# Redesigning a nanobody against SirA, mutation by mutation

The target is the response regulator SirA from Alteromonadaceae, possibly one domain of it.

Target sequence: MSHKIDARGLKCPMPLLKLKLAVKKCQSGDNISLLVSDPASSIDVRRWANKMGYIVDTVKIDQTQTQIFVQI

Starting nanobody, numbered here straight along the chain: EVQLQESGGGLVQAGGSLRLSCAASGSISRIYVMGWYRQAPGKQREVVAVIYDDGFTLYVDSVKGRFTISRDNAKNTVYLQMNSLKPEDTAVYYCNVRLRGRGFPEEWGKGTLVTVSS

Predicted structure:
């Protein structure tokens, strides 16, 4: 299953909180695509996902857009 | 596996237009995100535009309002309409897909050159 979360314009900790809520609805192997604009949020999400053992990949689009792919 | 075939690149005058196409074949049901990246000489590859399987699109800010990504689901083909082209748009353009699967595997096209002359 794949979920998409557009959290552009939100600052830390809101993008991570949105991710955590979506994860509660997920099963192992599910994909989440999170879009952020706040650099601190990108760092927080990657740190948290790594701690949880999720696979994470990021793609920076430009100064205001980063895609974060998380696999549960 | 997914195979990608790009077309539509070429030489164009500044202010002109080009349309790129990328046809996907193979395990196409696995495709999660399709899009276009570009690499100018001496620069890193960058995202230009992506389209998700639900039709949601993203653009790098420098092309917003000039480029349009679209998808024909029946043909499994993504298009990039490039209008108001500028010399700084000169690059090799690569089609990319991200697939469902462990680690978000990717497939890349071979690239098509777009040259915009002033």
């Amino acid at each position: 299953m794949s979920h998409k979360i557009d959290a552009r314009g939100l600052k830390c900790p809101m993008p991570l909180l949105k991710l955590k809520l979506a994860v509660k609805k997920c099963q192992s192997g599910d994909n989440i695509s999170l879009l952020v604009s706040d650099p601190a949020s990108s760092i927080d999400v990657r740190r948290w996902a790594n701690k949880m053992g999720y696979i994470v990949d990021t793609v920076k689009i430009d100064q205001t857009q980063t895609q974060i792919f998380v696999q549960i | 596996e997914v195979q990608l075939q790009e077309s539509g690149g070429g030489l164009v005058q500044a202010g002109g237009s080009l349309r790129l196409s990328c046809a996907a074949s193979g395990s196409i049901s696995r495709i999660y995100v399709m899009g276009w990246y570009r690499q100018a000489p001496g620069k890193q590859r960058e995202v230009v535009a992506v389209i998700y399987d639900d039709g949601f699109t993203l653009y790098v800010d420098s092309v917003k309002g000039r480029f349009t990504i679209s998808r024909d689901n029946a043909k499994n083909t993504v298009y990039l309409q490039m209008n108001s082209l500028k010399p700084e748009d000169t690059a090799v353009y690569y089609c990319n897909v991200r697939l469902r699967g462990r680690g978000f595997p990717e497939e890349w096209g071979k690239g098509t050159l777009v040259t915009v002359s002033s």

All the structures and rankings below come from a prediction model; none of the binding has been measured in the lab.

## p.Tyr59Asn/p.Gly103Asn

The first round changes two binder positions that both hold the target through their backbones. Tyr59, in CDR2, hydrogen-bonds this way to the target's Gln65, and Gly103, in CDR3, does the same to the target's Gln71. Asparagine replaces both.

The pair ranks worse than the starting design, which remains the best design so far. Asn59 keeps the backbone bond to Gln65, but Asn103 loses the one to Gln71 and only grazes Ile55 and Gln71. That lost bond may explain the drop, since the new side chain offers little in return.

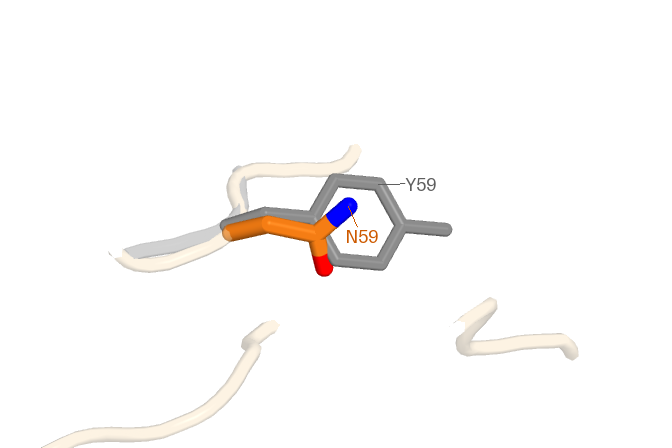
Close-up of p.Tyr59Asn, with the old side chain in gray and the new one in orange; target residues would be blue, but none is close enough to be drawn. Throughout, dashed lines are the polar contacts of just the one model drawn; some don't hold up in repeat predictions, and the text doesn't count them.

## p.Tyr52Ile/p.Phe56Leu

Both mutations are in CDR2. Tyr52 lies against the target's Lys4 and Ser33 and hydrogen-bonds to Ser33 and Gln67. Phe56 covers Lys4 and Leu35. Each aromatic residue gives way to a smaller aliphatic one.

This variant comes out behind in the prediction, so the starting design stays in place. Ile52 now sits against Gln67 and Phe69, while Leu56 has only slight contact with Lys4 and Gln67. Isoleucine cannot make tyrosine's side-chain hydrogen bonds, which is a plausible part of the loss, though the two mutations are not separated.

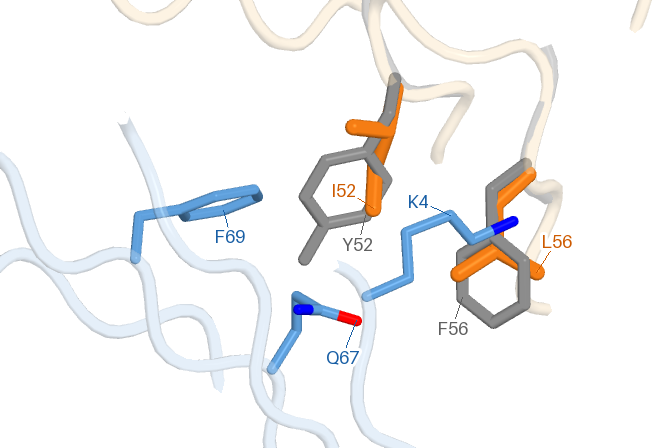
Close-up of p.Tyr52Ile/p.Phe56Leu near Lys4, Gln67 and Phe69 of the target, with the old binder laid onto the new pose.

## p.Gly101Pro/p.Phe104Asp

This round moves to CDR3. The backbone of Gly101 hydrogen-bonds to the target's Gln71, and the ring of Phe104 rests on Asn31, Phe69, Val70 and Gln71. Proline goes in at 101 and aspartate at 104.

The pair is computed to be far worse, and the best design so far does not change. The model cannot settle on a trustworthy arrangement, so there are no new contacts to interpret. One likely problem is that aspartate puts a negative charge where an aromatic ring had been lying against greasy target residues.

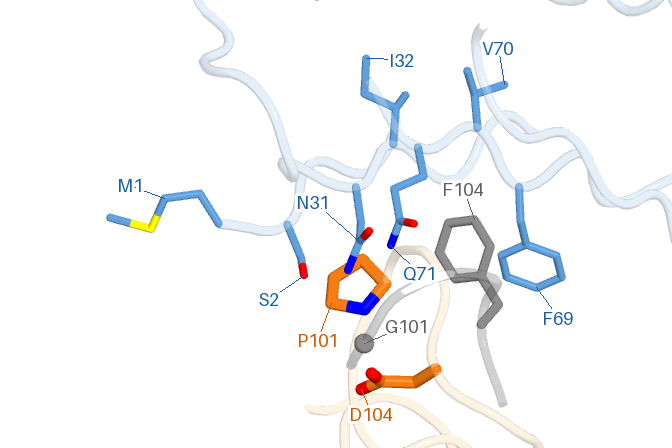
Close-up of p.Gly101Pro/p.Phe104Asp near Met1, Ser2, Asn31, Ile32, Phe69, Val70 and Gln71 of the target, with the variant laid onto the earlier design's pose.

## p.Tyr59Glu/p.Phe104Ser

Position 59 returns with glutamate, again where the binder's backbone bonds to the target's Gln65. Position 104 now takes serine, which is small and polar, in place of the phenylalanine that lies against Asn31, Phe69, Val70 and Gln71.

In silico, this double mutant underperforms the starting design by a wide margin and is dropped. Its predicted placement is too uncertain to show what either new side chain does. The result therefore counts against the combination, without saying which half is responsible.

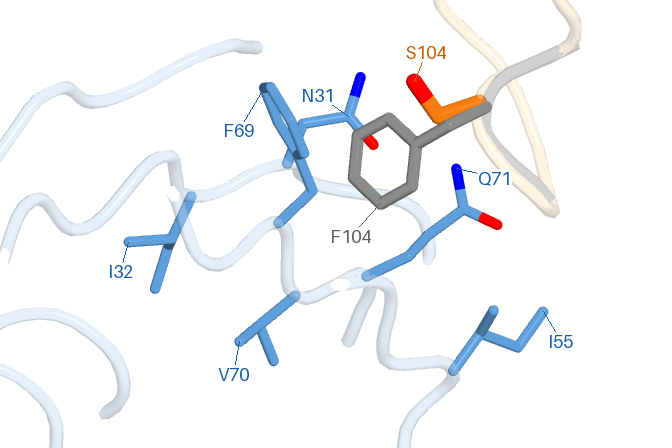
Close-up of p.Phe104Ser near Asn31, Ile32, Ile55, Phe69, Val70 and Gln71 of the target, with the variant laid onto the earlier design's pose.

## p.Phe56Met/p.Arg102Pro

Phe56 in CDR2 covers the target's Lys4 and Leu35. Arg102 in CDR3 makes only light contact with Ile55 and Gln71. The mutations bring in methionine, which is flexible and still hydrophobic, and proline, which is rigid.

The prediction is strongly unfavorable, and the starting design is kept. Once more the model offers no dependable pose. Proline restricts the backbone, so it may disturb the shape of CDR3, but this round cannot separate its effect from that of methionine.

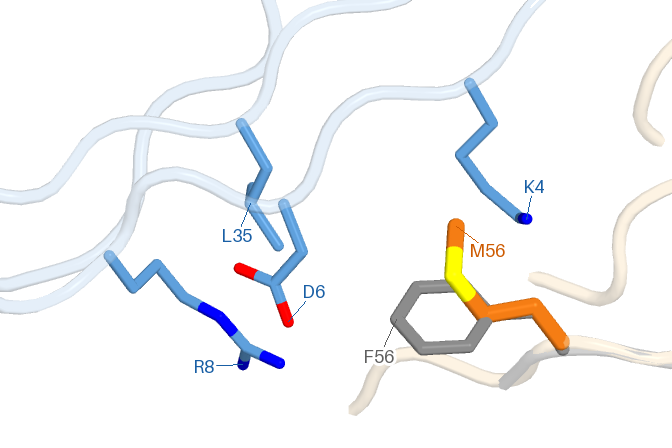
Close-up of p.Phe56Met near Lys4, Asp6, Arg8 and Leu35 of the target, with the variant laid onto the earlier design's pose.

## p.Phe56Gln/p.Leu58Met/p.Arg102Leu

Three positions change together. Phe56 lies on the target's Lys4 and Leu35, Leu58 nestles against Leu35, Ile61 and Gln67, and Arg102 lightly meets Ile55 and Gln71. They become glutamine, methionine and leucine.

The triple mutant ranks worse, leaving the starting design as the reference. The nanobody also settles in a different pose: Met58 now touches the target's Met14, while Gln56 and Leu102 have no lasting contact. Polar glutamine is probably a poor stand-in for phenylalanine's hydrophobic surface, but the shifted pose blurs any blame for a single mutation.

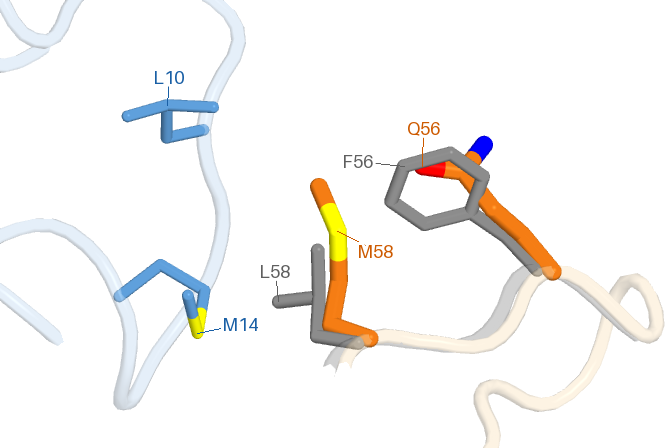
Close-up of p.Phe56Gln/p.Leu58Met near Leu10 and Met14 of the target, with the old binder laid onto the new pose.

## p.Arg100Leu/p.Gly101Ala

These neighbors are in CDR3. Arg100 has only faint contact with the target's Ser2 and Asn31, while the backbone of Gly101 hydrogen-bonds to Gln71. Leucine replaces the arginine and alanine replaces the glycine.

This time the variant outperforms the starting design in silico and becomes the best design so far. Leu100 lies against Asn31, and Ala101 keeps the backbone bond to Gln71. Val33 also gains contact with Phe69, although Asp61 gives up its hydrogen bond to Thr64. A likely benefit is that leucine makes firmer contact without having to bury a charge.

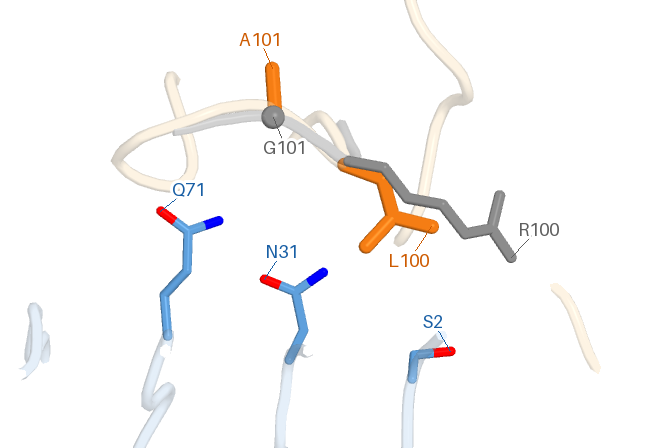
Close-up of p.Arg100Leu/p.Gly101Ala near Ser2, Asn31 and Gln71 of the target.

## p.Tyr32Met/p.Arg102Lys

In the best design so far, Tyr32 of CDR1 rests on the target's Ser33 and Phe69, and Arg102 of CDR3 lies along Ile55. Methionine takes the place of tyrosine. Lysine replaces arginine, preserving the positive charge.

The change is computed to be unfavorable, and both mutations are discarded. Met32 still meets Phe69 but loses Ser33, and nearby Val33 loses Phe69. Lys102 stays against Ile55. The likelier weakness is the missing aromatic ring at 32, although lysine's share is not tested alone.

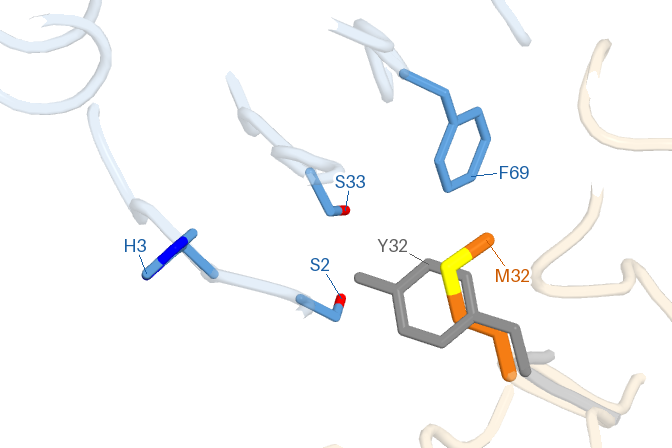
Close-up of p.Tyr32Met near Ser2, His3, Ser33 and Phe69 of the target.

## p.Tyr32Phe/p.Val50Gln/p.Phe56Met

Tyr32 sits against the target's Ser33 and Phe69. Val50, in CDR2, only just reaches Gln67, and Phe56 covers Lys4 and Leu35. The mutations remove tyrosine's hydroxyl, put a polar side chain at 50 and try methionine again at 56.

The triple mutant comes out ahead in the prediction, and all three changes are carried forward. Phe32 touches Ser2, Ser33 and Phe69, Gln50 hydrogen-bonds to Gln67, and Met56 keeps Lys4 but not Leu35. Asp53 also forms a salt bridge with Lys4. The new polar match between Gln50 and Gln67 is one reasonable source of the gain, but the credit belongs to the set.

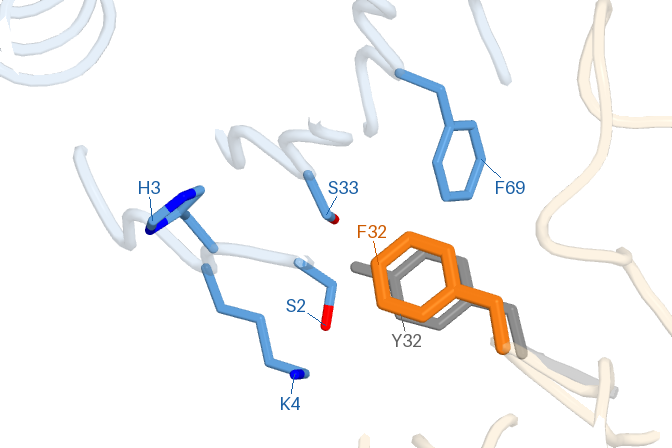
Close-up of p.Tyr32Phe near Ser2, His3, Lys4, Ser33 and Phe69 of the target.

## p.Arg98His/p.Arg102Phe

Arg98, in CDR3, forms a salt bridge with the target's Asp57 and lies against Phe69. Arg102 contacts Ile55. Histidine and phenylalanine replace the two arginines.

The pair ranks far worse, so neither mutation is kept. The predicted complex is not reliable enough to describe new contacts. Histidine is shorter than arginine and usually carries less positive charge, so it is probably a weaker partner for Asp57.

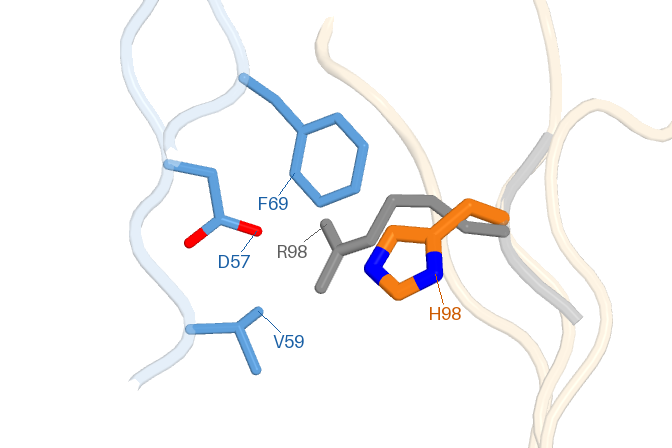
Close-up of p.Arg98His near Asp57, Val59 and Phe69 of the target.

## p.Val33Tyr/p.Arg98His

Histidine returns at 98, again replacing the arginine that pairs with the target's Asp57 and touches Phe69. Its partner this time is in CDR1, where Val33 lies against Phe69 and becomes the much larger tyrosine.

Compared with the best design so far, this variant falls far behind in the prediction and is set aside. Here the contacts can be read: Tyr33 still meets Phe69, and Phe104 gains Ile55, but His98 has only a marginal touch on Asp57. The lost salt bridge is the clearest likely cost, since Tyr33 keeps its predecessor's contact.

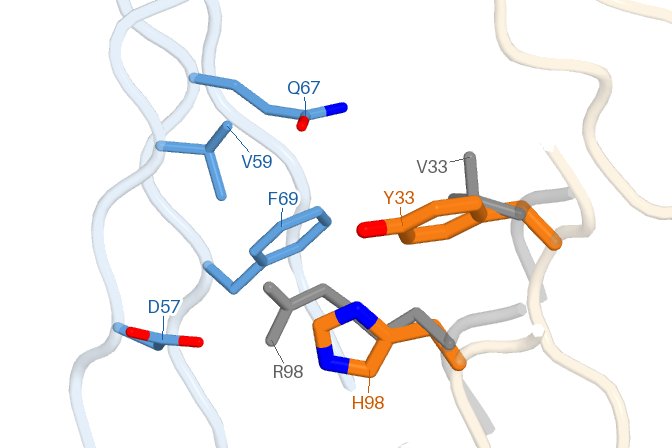
Close-up of p.Val33Tyr/p.Arg98His near Asp57, Val59, Gln67 and Phe69 of the target.

## p.Leu58Phe/p.Arg98Gly

Leu58, in CDR2, fits against the target's Leu35 and Ile61. Arg98 still holds Asp57 by a salt bridge and rests on Phe69. Phenylalanine adds bulk at 58, while glycine strips away the whole side chain at 98.

This combination is computed to be far less favorable, and the best design so far stands. No pose is secure enough to interpret. Glycine has no side chain with which to answer Asp57's charge, so the lost salt bridge is a likely contributor, with the effect of Phe58 unresolved.

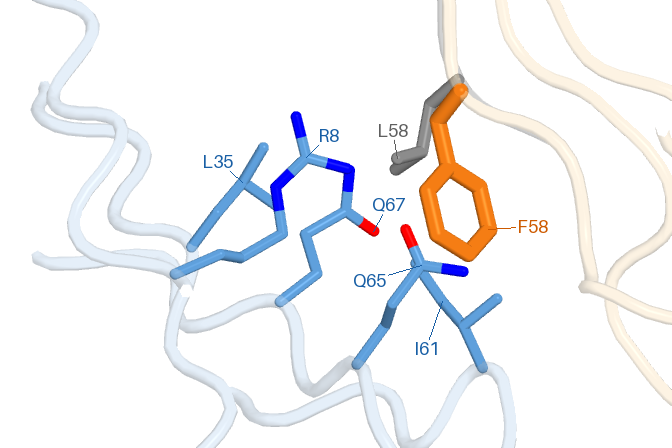
Close-up of p.Leu58Phe near Arg8, Leu35, Ile61, Gln65 and Gln67 of the target, with the variant laid onto the earlier design's pose.

## p.Tyr52Ala/p.Leu58Phe/p.Phe104Glu

Tyr52 touches the target's Lys4 and Ser33 and hydrogen-bonds to Ser33 and Gln67. Leu58 contacts Leu35 and Ile61, and Phe104 lies over Asn31, Phe69, Val70 and Gln71. Alanine, phenylalanine and glutamate replace them.

The triple mutant underperforms heavily in silico, and none of it is retained. The model gives no clear view of the altered interface. Alanine removes both the ring and the hydrogen-bonding group at 52, which probably hurts, but three simultaneous mutations leave the cause open.

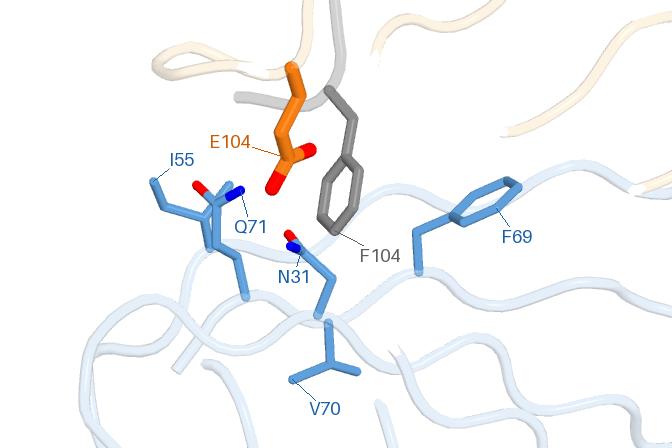
Close-up of p.Phe104Glu near Asn31, Ile55, Phe69, Val70 and Gln71 of the target, with the variant laid onto the earlier design's pose.

## p.Phe104Ser/p.Glu106Gln

Serine is tried again at 104, where the phenylalanine covers the target's Asn31, Phe69, Val70 and Gln71. Further along CDR3, Glu106 sits close to Asp57, so two negative charges face each other. Glutamine is similar in size to glutamate but neutral.

The pair ranks better and becomes the best design so far. Ser104 has only weak contact with Asn31 and Gln71, but Gln106 hydrogen-bonds to Asp57. Elsewhere, Phe32 reaches Asn31 and Ile32, and Asp53 hydrogen-bonds to Ser2. Relief of the charge clash at Asp57 is the likely advantage, though no variant tests Gln106 alone.

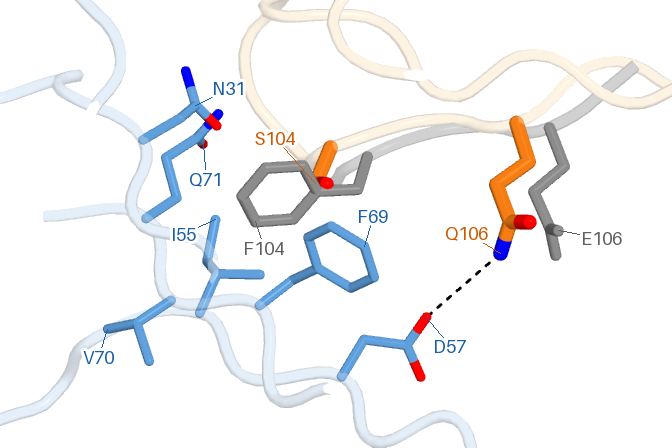
Close-up of p.Phe104Ser/p.Glu106Gln near Asn31, Ile55, Asp57, Phe69, Val70 and Gln71 of the target.

## p.Leu58Ala/p.Gly103Tyr

Leu58 now lies against the target's Leu35 and Gln67, and Gly103 still bonds to Gln71 through its backbone. Alanine shortens the first side chain, while tyrosine adds a large one at the second.

The variant comes out far behind and is rejected. Tyr103 keeps the backbone bond and gains Ile55, but Ala58 makes only glancing contacts. Phe32 loses Asn31 and Ile32, and Asp53 loses its bond to Ser2. Alanine is probably too small to fill leucine's place, although Tyr103 may also contribute.

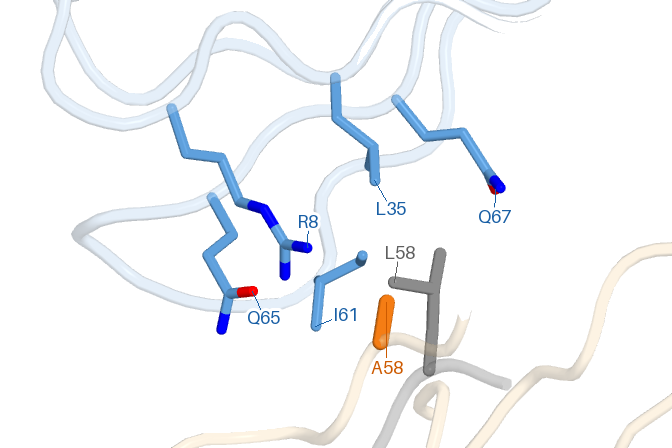
Close-up of p.Leu58Ala near Arg8, Leu35, Ile61, Gln65 and Gln67 of the target.

## p.Tyr59Pro/p.Leu100Ser

The backbone of Tyr59 bonds to the target's Gln65. Leu100 now does more than touch Asn31: its backbone also hydrogen-bonds to Asn31 and Gln71. Proline and serine are the replacements.

The prediction is much worse, and the best design so far is unchanged. Pro59 loses its backbone bond and barely meets Ile61 and Gln65. Ser100 trades its earlier contacts for a hydrogen bond to Ser2. Proline's lack of a backbone N–H and its rigidity may explain the loss at 59, but the serine could matter as well.

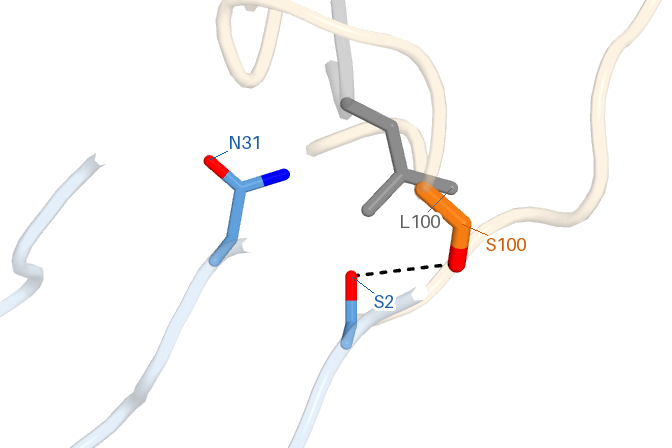
Close-up of p.Leu100Ser near Ser2 and Asn31 of the target.

## p.Tyr52Asp/p.Leu100Tyr

Tyr52 still contacts the target's Lys4 and Ser33 and hydrogen-bonds to Ser33 and Gln67. Leu100 touches Asn31, with backbone bonds to Asn31 and Gln71. Aspartate could in principle attract Lys4, while tyrosine brings a larger side chain to 100.

The double mutant ranks worse and goes no further. Asp52 makes only slight contact with Lys4. Tyr100 finds Met1 and Ser2 and keeps the backbone bond to Gln71, but loses Asn31. Aspartate is probably too short to replace tyrosine's reach, even with a suitable charge nearby.

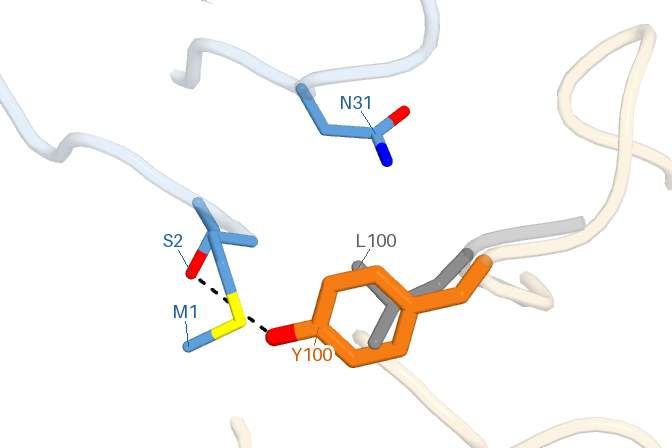
Close-up of p.Leu100Tyr near Met1, Ser2 and Asn31 of the target.

## p.Leu100Ser/p.Gly103Pro

Both positions contribute backbone bonds: Leu100 to the target's Asn31 and Gln71, and Gly103 to Gln71. Leu100 also lies against Asn31. Serine returns at 100, and proline goes in at 103.

This variant is computed to be unfavorable, so the reference stays put. Ser100 bonds to Ser2 instead, and Pro103 merely brushes Gln71. Phe32 also loses Asn31 and Ile32. The disappearance of several backbone bonds is a likely reason, and either mutation could be involved.

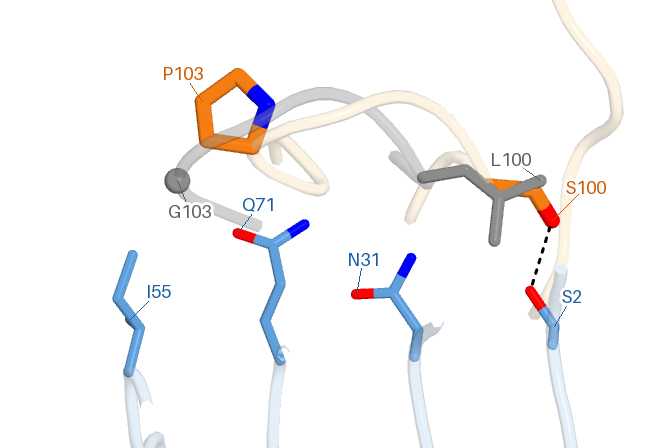
Close-up of p.Leu100Ser/p.Gly103Pro near Ser2, Asn31, Ile55 and Gln71 of the target.

## p.Asp54Arg/p.Met56Tyr

Asp54, in CDR2, forms a salt bridge with the target's Lys4, and Met56 rests on the same lysine. Arginine reverses the charge at 54, and tyrosine restores an aromatic ring at 56.

The pair ranks far worse and is not adopted. The new residues do find partners: Arg54 hydrogen-bonds to the backbone of Gly29 and touches Gln71, while Tyr56 meets Ser2, Ser33 and Phe69 and bonds to Ser33. Yet Lys4 has lost its oppositely charged partner at 54, which probably outweighs these gains.

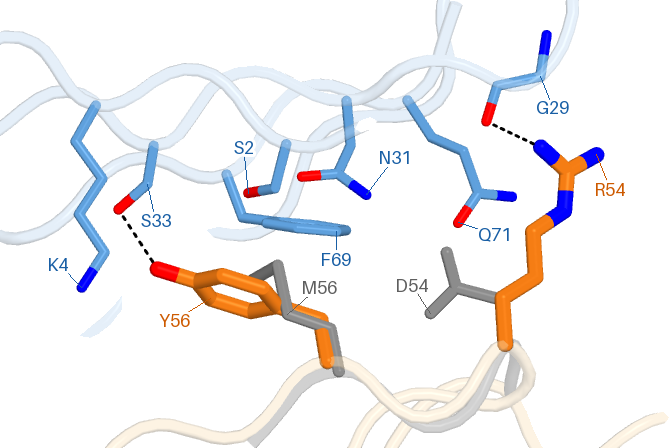
Close-up of p.Asp54Arg/p.Met56Tyr near Ser2, Lys4, Gly29, Asn31, Ser33, Phe69 and Gln71 of the target, with the old binder laid onto the new pose.

## The overall best design

The overall best is the design from the p.Phe104Ser/p.Glu106Gln round. It also carries p.Tyr32Phe, p.Val50Gln, p.Phe56Met, p.Arg100Leu and p.Gly101Ala, and it ranks far better than the starting nanobody.

Final sequence: EVQLQESGGGLVQAGGSLRLSCAASGSISRIFVMGWYRQAPGKQREVVAQIYDDGMTLYVDSVKGRFTISRDNAKNTVYLQMNSLKPEDTAVYYCNVRLLARGSPQEWGKGTLVTVSS

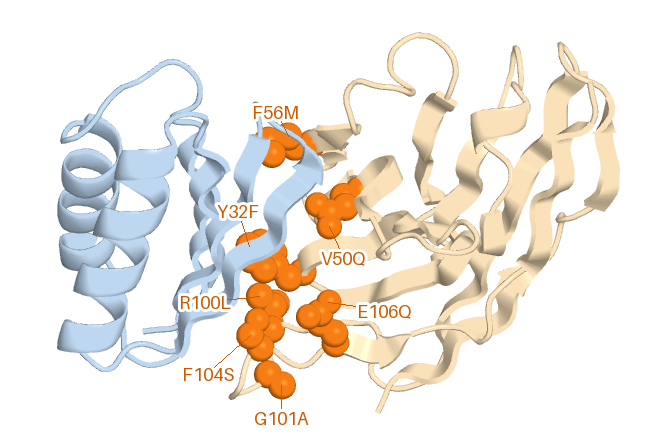
The whole final complex, with the target in pale blue, the binder in pale orange and the side chains that differ from the start as orange spheres.

## What this target wants from a binder

The predictions favor matching charge on two sides of the site. Near the target's Asp57, they favor keeping Arg98: histidine and glycine both appear only in much weaker variants. A neutral glutamine at 106 fits there better than a second negative charge, at least alongside Ser104. Near Lys4, they favor a negative residue at 54, since the arginine variant does badly, though Tyr56 came with it.

Between these charges, the site favors well-fitted contacts. Position 32 seems to suit an aromatic side chain against Phe69, with phenylalanine in the best design and methionine in a weaker one. Tyr52 combines a ring with hydrogen bonds to Ser33 and Gln67, and isoleucine, alanine and aspartate all appear in losing combinations. Leu58 suits the patch around Leu35; alanine, methionine and phenylalanine fare no better there, always with partners. Gln50 offers a polar match for Gln67.

Backbone bonds need protection too, at 59 to Gln65 and at 100, 101 and 103 to Gln71. Proline is best avoided at these positions, as each variant carrying it there ranks lower. Leucine is the best choice seen at 100, and alanine is accepted at 101.

Two positions depend on context. Methionine at 56 and serine at 104 each fail in one combination and succeed in another, so neither should be judged from a single round. At 104, the acidic replacements appear only in much weaker variants, while the success of serine suggests that a large aromatic ring is not essential there.